Interviewer: The target is a nuclear transport factor 2 family protein from a Planococcus species.

Target sequence: MAIMKTRDFFEQVNQAFLDNDTSFIKENVTEDVVWTMAGEGVIRGKTAFVEFMEKMGMGDDRDGTLTIDNIITEGPQTAVIGKMTGTMEGTMKTYLYCDIYLLDEQQNGKIKELTSFVTEMKE

Starting minibinder: SKKRRASKAKLAALAEILEAIAEENPGVNDKKEVREGIIVYIREKLKLPEFFALQMVKVLEDYYDEDPNITLRELIEDIREDIQ

Structure prediction before any mutation:
């Protein structure tokens, strides 16, 4: 049986991104995890993943939101679809995101791959 | 989460971005132009979605709130002092 993750797990992952909770991330990604920013760049390995969160993550100042609108699961893959918000120059910007997780069943469902699609919501 | 300044790693990354902006744009001090420079750097140099620039811009807001007329060089200096 495949290791299944619930909505609660993905809410915890999102909260870890919001809180910059690198301990949670270290426990839940594989050593060889790959984080792909679709159409942009790629982050390879647990160390680089954590370093990116420390340098570029959402933590430390929290006017932003990161919410889940839907979750679609097919086997070991889960697409988490939602919105994230932030403020630039006094204007709130909203982005649609789709984060596709591939879980490693041999490592108790740790995240082996994450592919992120992000686009600005224009009306 | 607690109210505090951004992590030293984030401040260091921001200072590097601001240095690049200053080198590419002599004499720029206008905060709208500095913010736009961050967006361009994130998208074009780092190959990351623009929303990561929002986090860097929010860190800058604290510095601009304390000194609305701060120059880009003074801003970089203040950020690096906060890293120490």
């Amino acid at each position: 049986m495949a290791i299944m993750k619930t909505r609660d797990f993905f809410e915890q992952v999102n909260q870890a991104f919001l809180d910059n909770d690198t301990s949670f991330i270290k426990e839940n990604v594989t050593e060889d995890v790959v984080w792909t920013m679709a159409g942009e760049g790629v982050i390879r390995g647990k160390t680089a993943f954590v370093e990116f969160m420390e340098k570029m993550g959402m933590g430390d100042d929290r006017d932003g939101t990161l919410t889940i609108d839907n979750i679609i699961t097919e086997g070991p893959q889960t697409a988490v679809i939602g919105k994230m918000t932030g403020t630039m120059e006094g204007t709130m910007k909203t982005y649609l995101y789709c984060d596709i997780y591939l879980l490693d069943e041999q490592q108790n469902g740790k995240i082996k791959e994450l592919t992120s699609f992000v686009t600005e919501m224009k009306e | 989460s607690k109210k505090r300044r951004a992590s030293k790693a984030k401040l260091a990354a921001l200072a590097e971005i601001l240095e690049a902006i200053a080198e590419e744009n002599p004499g720029v001090n206008d905060k709208k132009e500095v913010r736009e420079g961050i967006i361009v750097y994130i998208r074009e140099k780092l190959k990351l979605p623009e929303f990561f620039a929002l986090q860097m811009v929010k860190v800058l807001e604290d510095y601009y709130d304390e000194d609305p007329n701060i120059t880009l060089r003074e801003l970089i200096e203040d950020i690096r002092e906060d890293i120490q």

Designer: All structures and binding outcomes here are computed, not measured.

Interviewer: The first variant is R35E/K47R. Binder R35 rests against target E89, while K47 touches target E40 and forms a backbone hydrogen bond with G41.

Designer: Predicted binding is about unchanged, so the starting design remains the current lead. R47 keeps the lysine's contacts. E35 puts a negative charge near target E89, with no evident net cost.

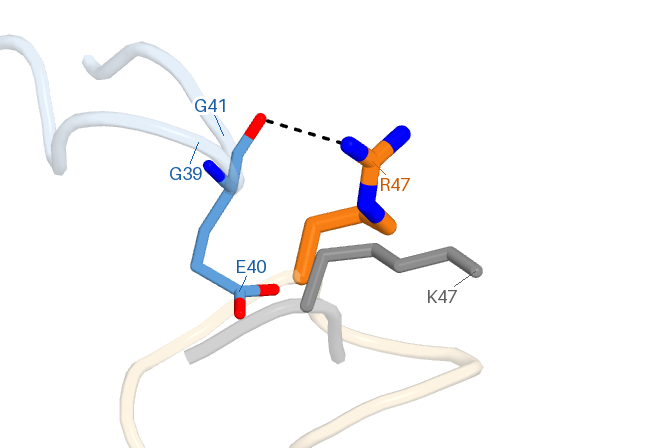
K47R beside target G39, E40 and G41, with the old side chain gray, the new one orange and target residues blue. Dashes in these pictures mark polar contacts in a single prediction; the text goes by what most predictions agree on, which may be fewer bonds.

Interviewer: What about I42Y/K58R? Binder I42, in helix 2, grazes target M56, and K58, in helix 3, lies against target D61.

Designer: The pair is expected to hurt. R58 forms a salt bridge with target D63 and Y42 leans on target M56, but binder F52 and M56 lose that methionine. The bulky tyrosine may displace them.

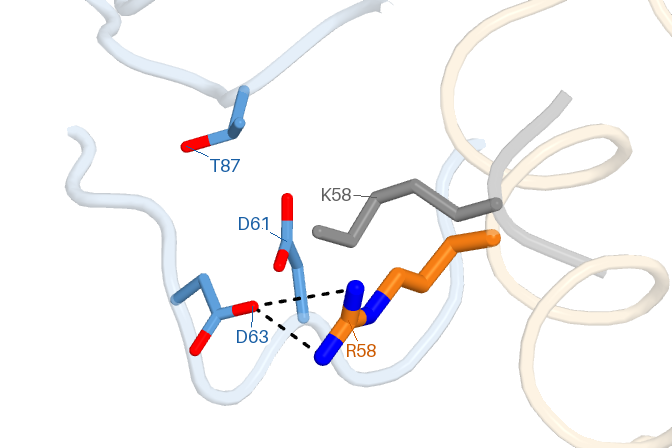
K58R with target D61, D63 and T87.

Interviewer: Next is K10L/E50V. Binder K10 touches target K55 and hydrogen-bonds to the G57 backbone. Binder E50 pairs with target K93 and hydrogen-bonds to Y95, near the like-charged E120.

Designer: Computed binding drops sharply, and no reliable bound arrangement emerges. Neither new side chain can make hydrogen bonds, a plausible cause, though their effects can't be separated.

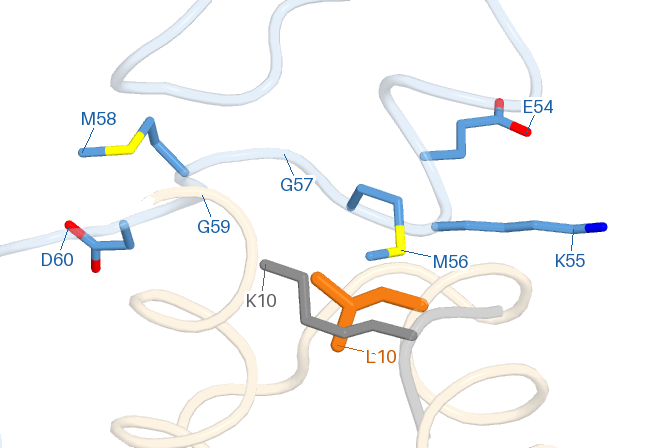
K10L with target residues E54 through D60.

Interviewer: And A9P/K47R/L48V? Binder A9, in helix 1, touches target E54. In the binder's loop, K47 meets target E40 and G41, and L48 sits against target M37 and F52.

Designer: That is a predicted gain, and it becomes the current lead. P9 and V48 keep their predecessors' partners, R47 adds a hydrogen bond to the target E40 backbone, and binder L46 reaches target M56. The loop may sit more snugly, but no single replacement can take the credit.

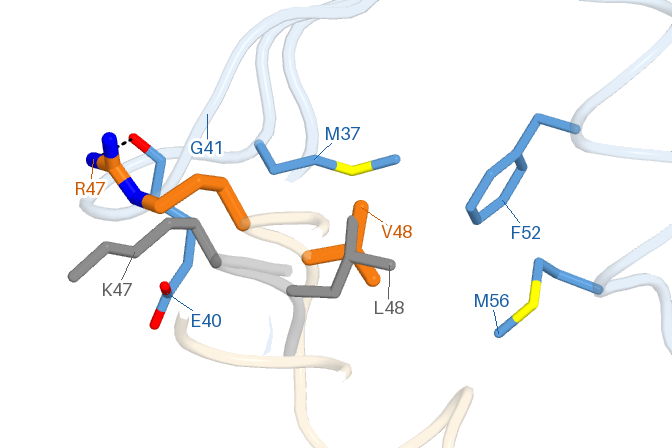
K47R and L48V with target M37, E40, G41, F52 and M56.

Interviewer: Now R43N/P49I/K58R. Binder R43 brushes target E40, P49 rests on target M37 and V118, and K58 here forms a salt bridge with target D63.

Designer: A large loss is predicted, with no dependable placement of the binder. Perhaps the rigid proline shapes the loop for this hydrophobic patch, but either other replacement could be responsible.

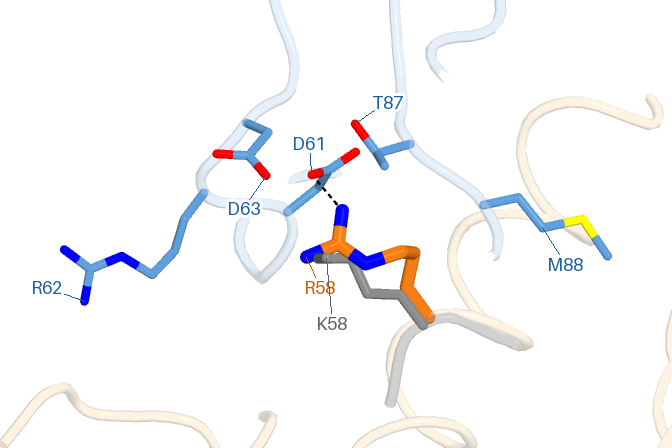
K58R with target D61, R62, D63, T87 and M88.

Interviewer: How does I42V/L54F fare? Binder I42 now contacts target M56, and L54, in helix 3, contacts target M88.

Designer: It is predicted to boost binding and takes over as the current lead. V42 retains the methionine contact, while F54 spreads across target G86, M88, K93 and Y95. A broad ring plausibly suits the space beside a glycine, although the valine may contribute too.

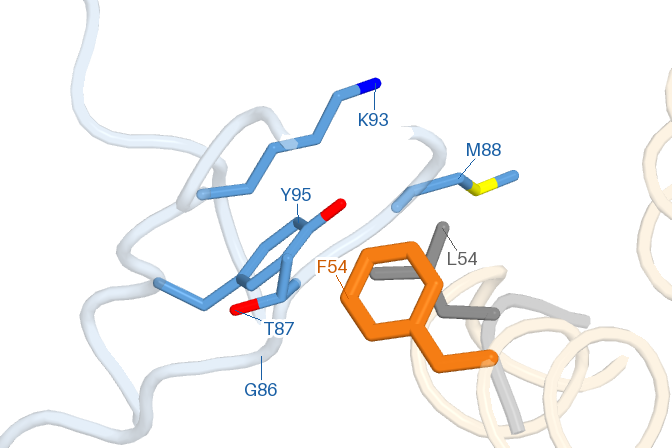
L54F with target G86, T87, M88, K93 and Y95.

Interviewer: Consider R47Q/E50D. Binder R47 has a salt bridge to target E40 and the backbone bond to G41. Binder E50 engages target K93 and Y95.

Designer: Computed binding goes down. Q47 keeps only the backbone bond, and D50 has no lasting hold on the target. Aspartate retains the charge but is shorter, so reach may be what position 50 needs.

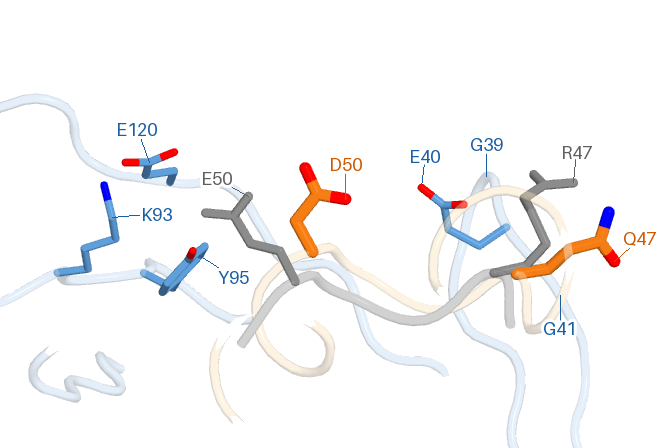
R47Q and E50D with target G39, E40, G41, K93, Y95 and E120.

Interviewer: What does R5Y do? Binder R5, near the N-terminus, makes no persistent contact with the target.

Designer: It is expected to enhance affinity, giving a new current lead. Y5 doesn't settle on the target either. Binder K10 gains a hydrogen bond to the target E54 backbone, but the contacts don't clearly explain the result.

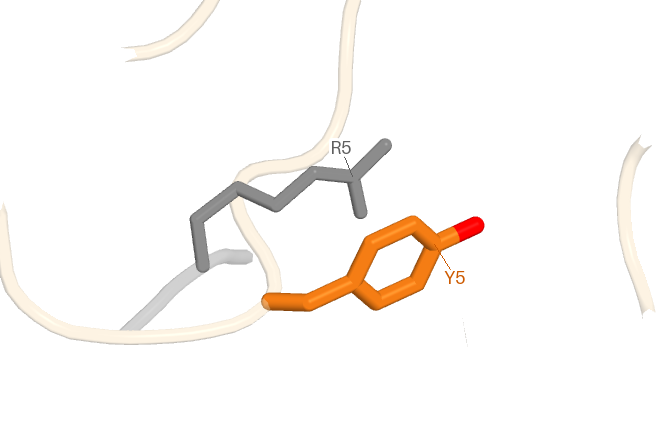
R5Y, with no target residue close enough to be drawn.

Interviewer: Then L14F/K58R. Binder L14, in helix 1, has no regular target partner, and K58 pairs with target D63.

Designer: This is a predicted loss. F14 only skims target K55, and R58 switches to target D61. Binder K10 loses its bond to the target E54 backbone and binder M56 leaves target M56, suggesting a small shift in seating.

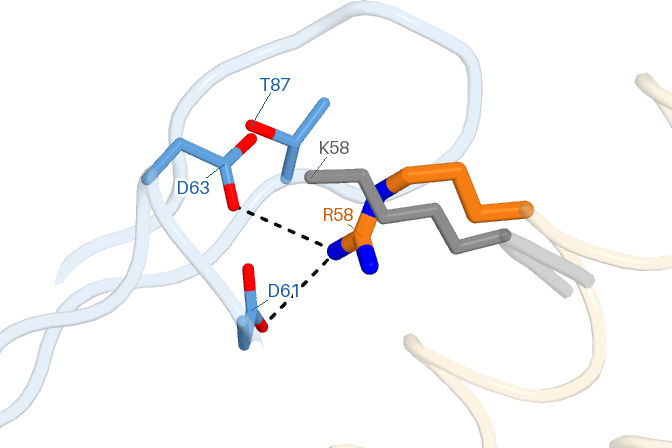
K58R with target D61, D63 and T87.

Interviewer: F51V/M56P alters helix 3. Binder F51 lies against target M84 and Y95, and binder M56 against target M56.

Designer: Computed binding goes up, and this becomes the current lead. Both smaller residues keep those partners, and binder I17 joins in at target M56. Less bulk may let the surfaces settle closer. Proline usually disrupts a helix, yet it is accommodated here.

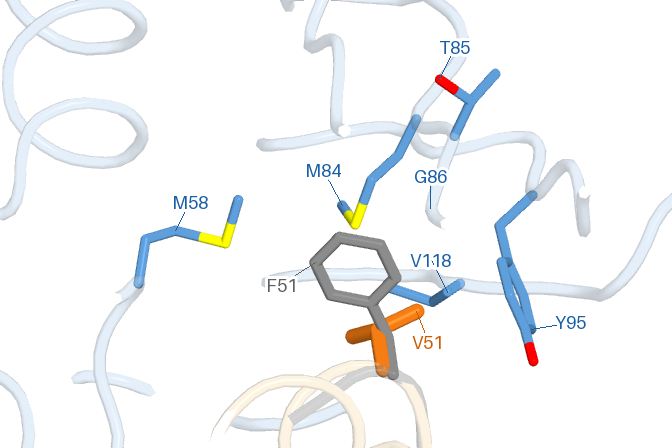
F51V with target M58, M84, T85, G86, Y95 and V118.

Interviewer: What about K58P? Binder K58 now lies against target R62, despite their shared positive charge.

Designer: It is predicted to diminish binding greatly. P58 falls out of contact, and binder K10 trades its bonds to the target M53 and E54 backbone for G57 and M58. A second proline so near binder P56 may distort helix 3, outweighing any relief from repulsion.

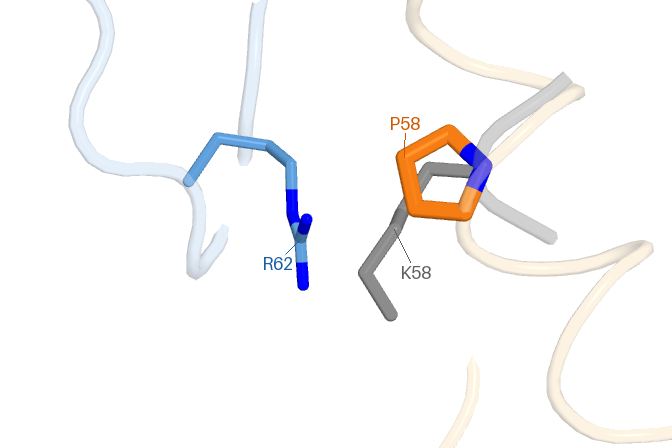
K58P with target R62.

Interviewer: And R47K? Binder R47 holds target E40 through packing, a salt bridge and a hydrogen bond, and also bonds to the G41 backbone.

Designer: Predicted binding hardly moves, and the current lead keeps its arginine. K47 retains only the backbone bond to target G41, so the E40 contacts appear to add little.

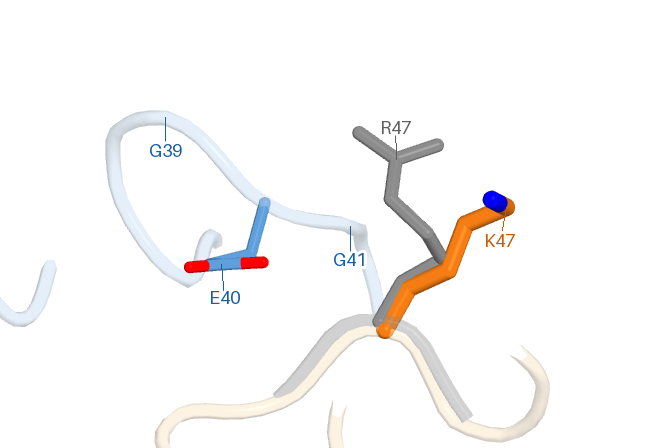
R47K with target G39, E40 and G41.

Interviewer: Next, F52K. Binder F52 nestles against target W35, M37 and F52.

Designer: That is expected to reduce affinity. K52 touches only target F52. A flexible, charged side chain probably covers this hydrophobic, aromatic patch less well than a ring, and burying its charge would be costly.

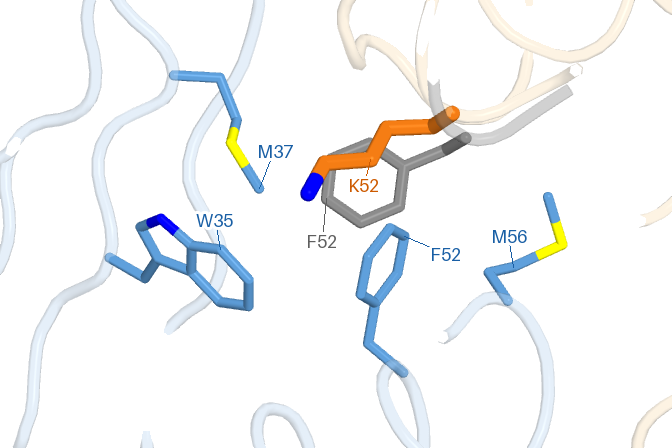
F52K with target W35, M37, F52 and M56.

Interviewer: Take P9G/I39L/E50L. Binder P9 touches target E54 and K55, I39 touches target M88, and E50 lies along target Y95 and hydrogen-bonds to it.

Designer: The predicted loss is large. L39 keeps target M88, but G9 and L50 hardly reach their partners. Glycine may loosen helix 1, and leucine cannot make the hydrogen bond. Every variant replacing E50 fares worse, though always alongside other changes.

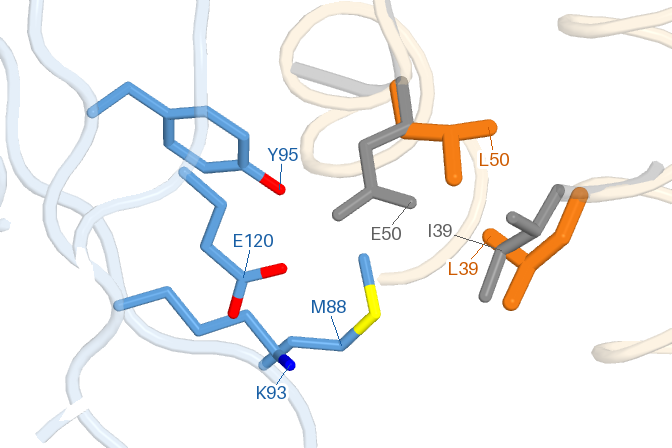
E50L and I39L with target M88, K93, Y95 and E120.

Interviewer: How about R47E/V51I? Binder R47 engages target E40 and G41, and V51 contacts target M84 and Y95.

Designer: Computed binding stays roughly level, so the current lead stands. E47 keeps just the backbone bond to target G41, and I51 additionally reaches target V118. Even reversed charge seems tolerated at position 47, unless the isoleucine masks a cost.

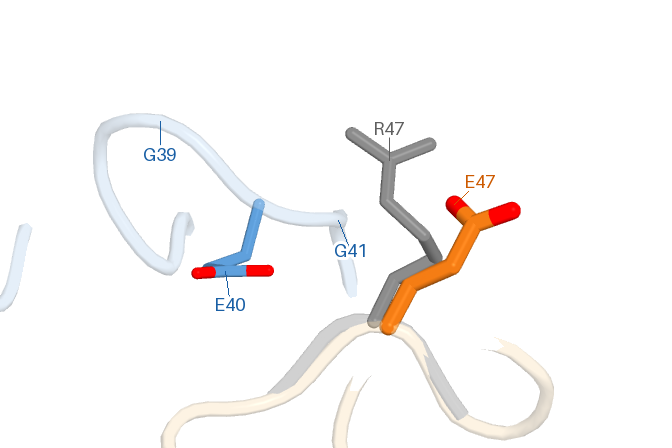
R47E with target G39, E40 and G41.

Interviewer: Now K10L/K58R. Binder K10 hydrogen-bonds to the backbone of target M53 and E54 and lies against K55 and G57. Binder K58 sits by target R62.

Designer: This is expected to hurt badly. L10 merely brushes target E54 and K55, while R58 touches target D60 and stays near R62. Lysine's amino group probably caps exposed carbonyls at the end of the target helix, which leucine cannot do. But K58R appears only in losing variants, so it may share the blame.

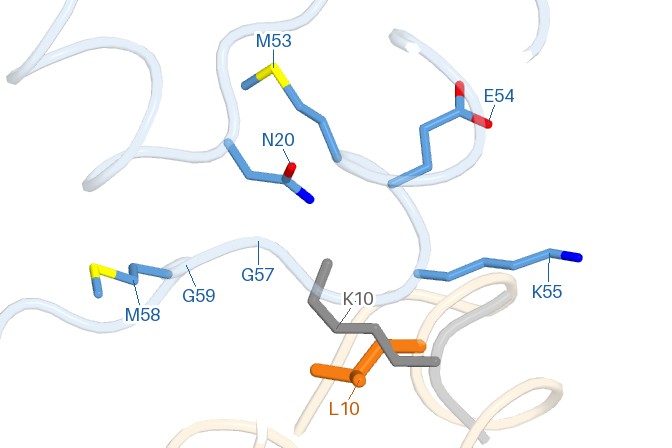
K10L with target N20, M53, E54, K55, G57, M58 and G59.

Interviewer: What happens with V48I? Binder V48 sits against target M37 and F52.

Designer: Computed binding goes down. I48 keeps both partners, but binder I17 and P56 lose target M56, and binder E50 no longer lies along target Y95. The extra carbon may prop the surfaces apart. Leucine also occupies this site in earlier designs, so shape could matter as much as size.

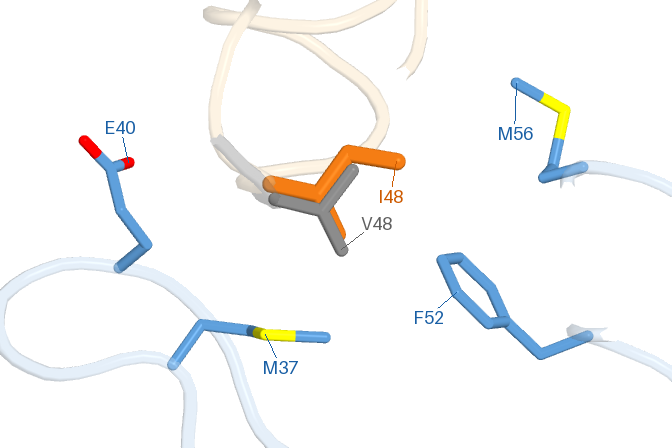
V48I with target M37, E40, F52 and M56.

Interviewer: And K10A/F54Y? Binder K10 bonds to the end of the target helix, and F54 covers target G86, M88, K93 and Y95.

Designer: The pair is predicted to diminish binding substantially. A10 loses the hydrogen bonds, and Y54 swings from target K93 and Y95 toward R62 and T87. The missing amino group fits the other losses at position 10, but the added hydroxyl could also cost something.

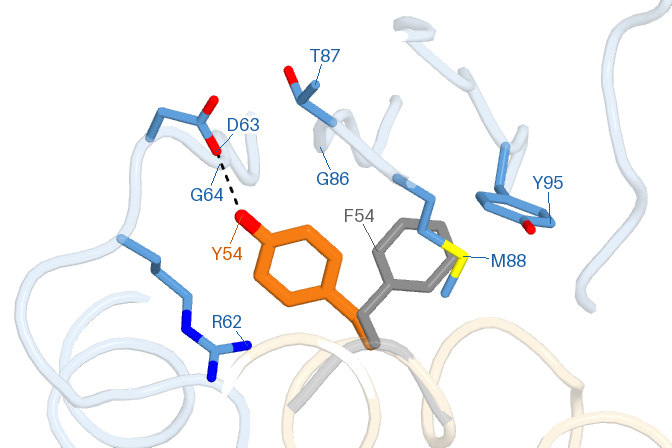
F54Y with target R62, D63, G64, G86, T87, M88 and Y95.

Interviewer: Then V42A/P56L. Binder V42 lightly touches target M56, and binder P56 rests against it.

Designer: Computed binding falls steeply. A42 and L56 keep much the same contacts, but binder P9 loses target K55 and binder K10 loses its bond to target M53. The changed bulk around target M56 may reposition helix 1, though the cause is uncertain.

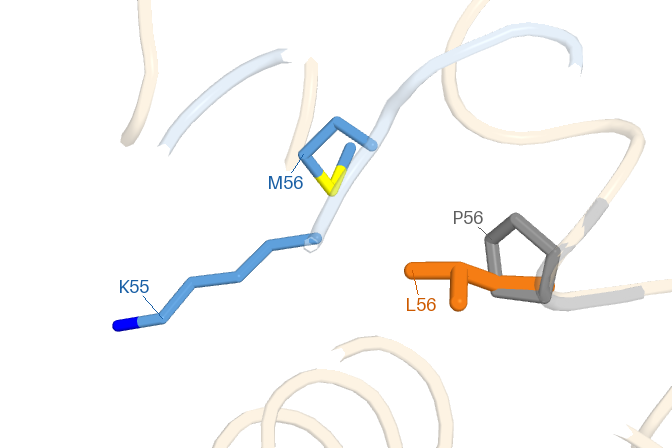
P56L with target K55 and M56.

Interviewer: Which design comes out best overall?

Designer: The one carrying R5Y/A9P/I42V/K47R/L48V/F51V/L54F/M56P. It has a confidently modelled interface and is predicted to bind far better than the start.

Its sequence: SKKRYASKPKLAALAEILEAIAEENPGVNDKKEVREGIIVYVREKLRVPEVFAFQPVKVLEDYYDEDPNITLRELIEDIREDIQ

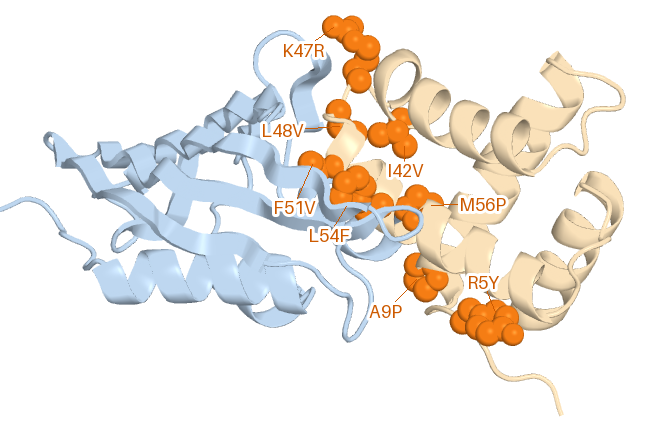
The whole final complex, with the target pale blue, the binder pale orange and side chains that differ from the start as orange spheres.

Interviewer: What does this target want from a binder?

Designer: The predictions favor a closely fitted hydrophobic core. Binder V48, P49 and F52 cover the patch formed by target W35, M37, F52 and V118, with valine preferred to isoleucine at 48 and a ring preferred to lysine at 52. Binder F54 spans target G86, M88, K93 and Y95. A modest hydrophobic residue at binder position 51 suffices against target M84 and Y95, and binder I17, L46 and P56 gather around target M56.

At the edges, they favor long polar side chains: binder K10 for the target backbone at M53 and E54, and binder E50 for target Y95, although neither is ever replaced alone. Binder position 47 seems to work through its backbone bond to target G41, leaving its side chain fairly free.

They argue against proline at binder position 58 and, less certainly, arginine there, nonpolar residues at 10 or 50, and tyrosine or alanine at 42. An added salt bridge is no guarantee of a predicted gain, and preserving the fit appears to matter more.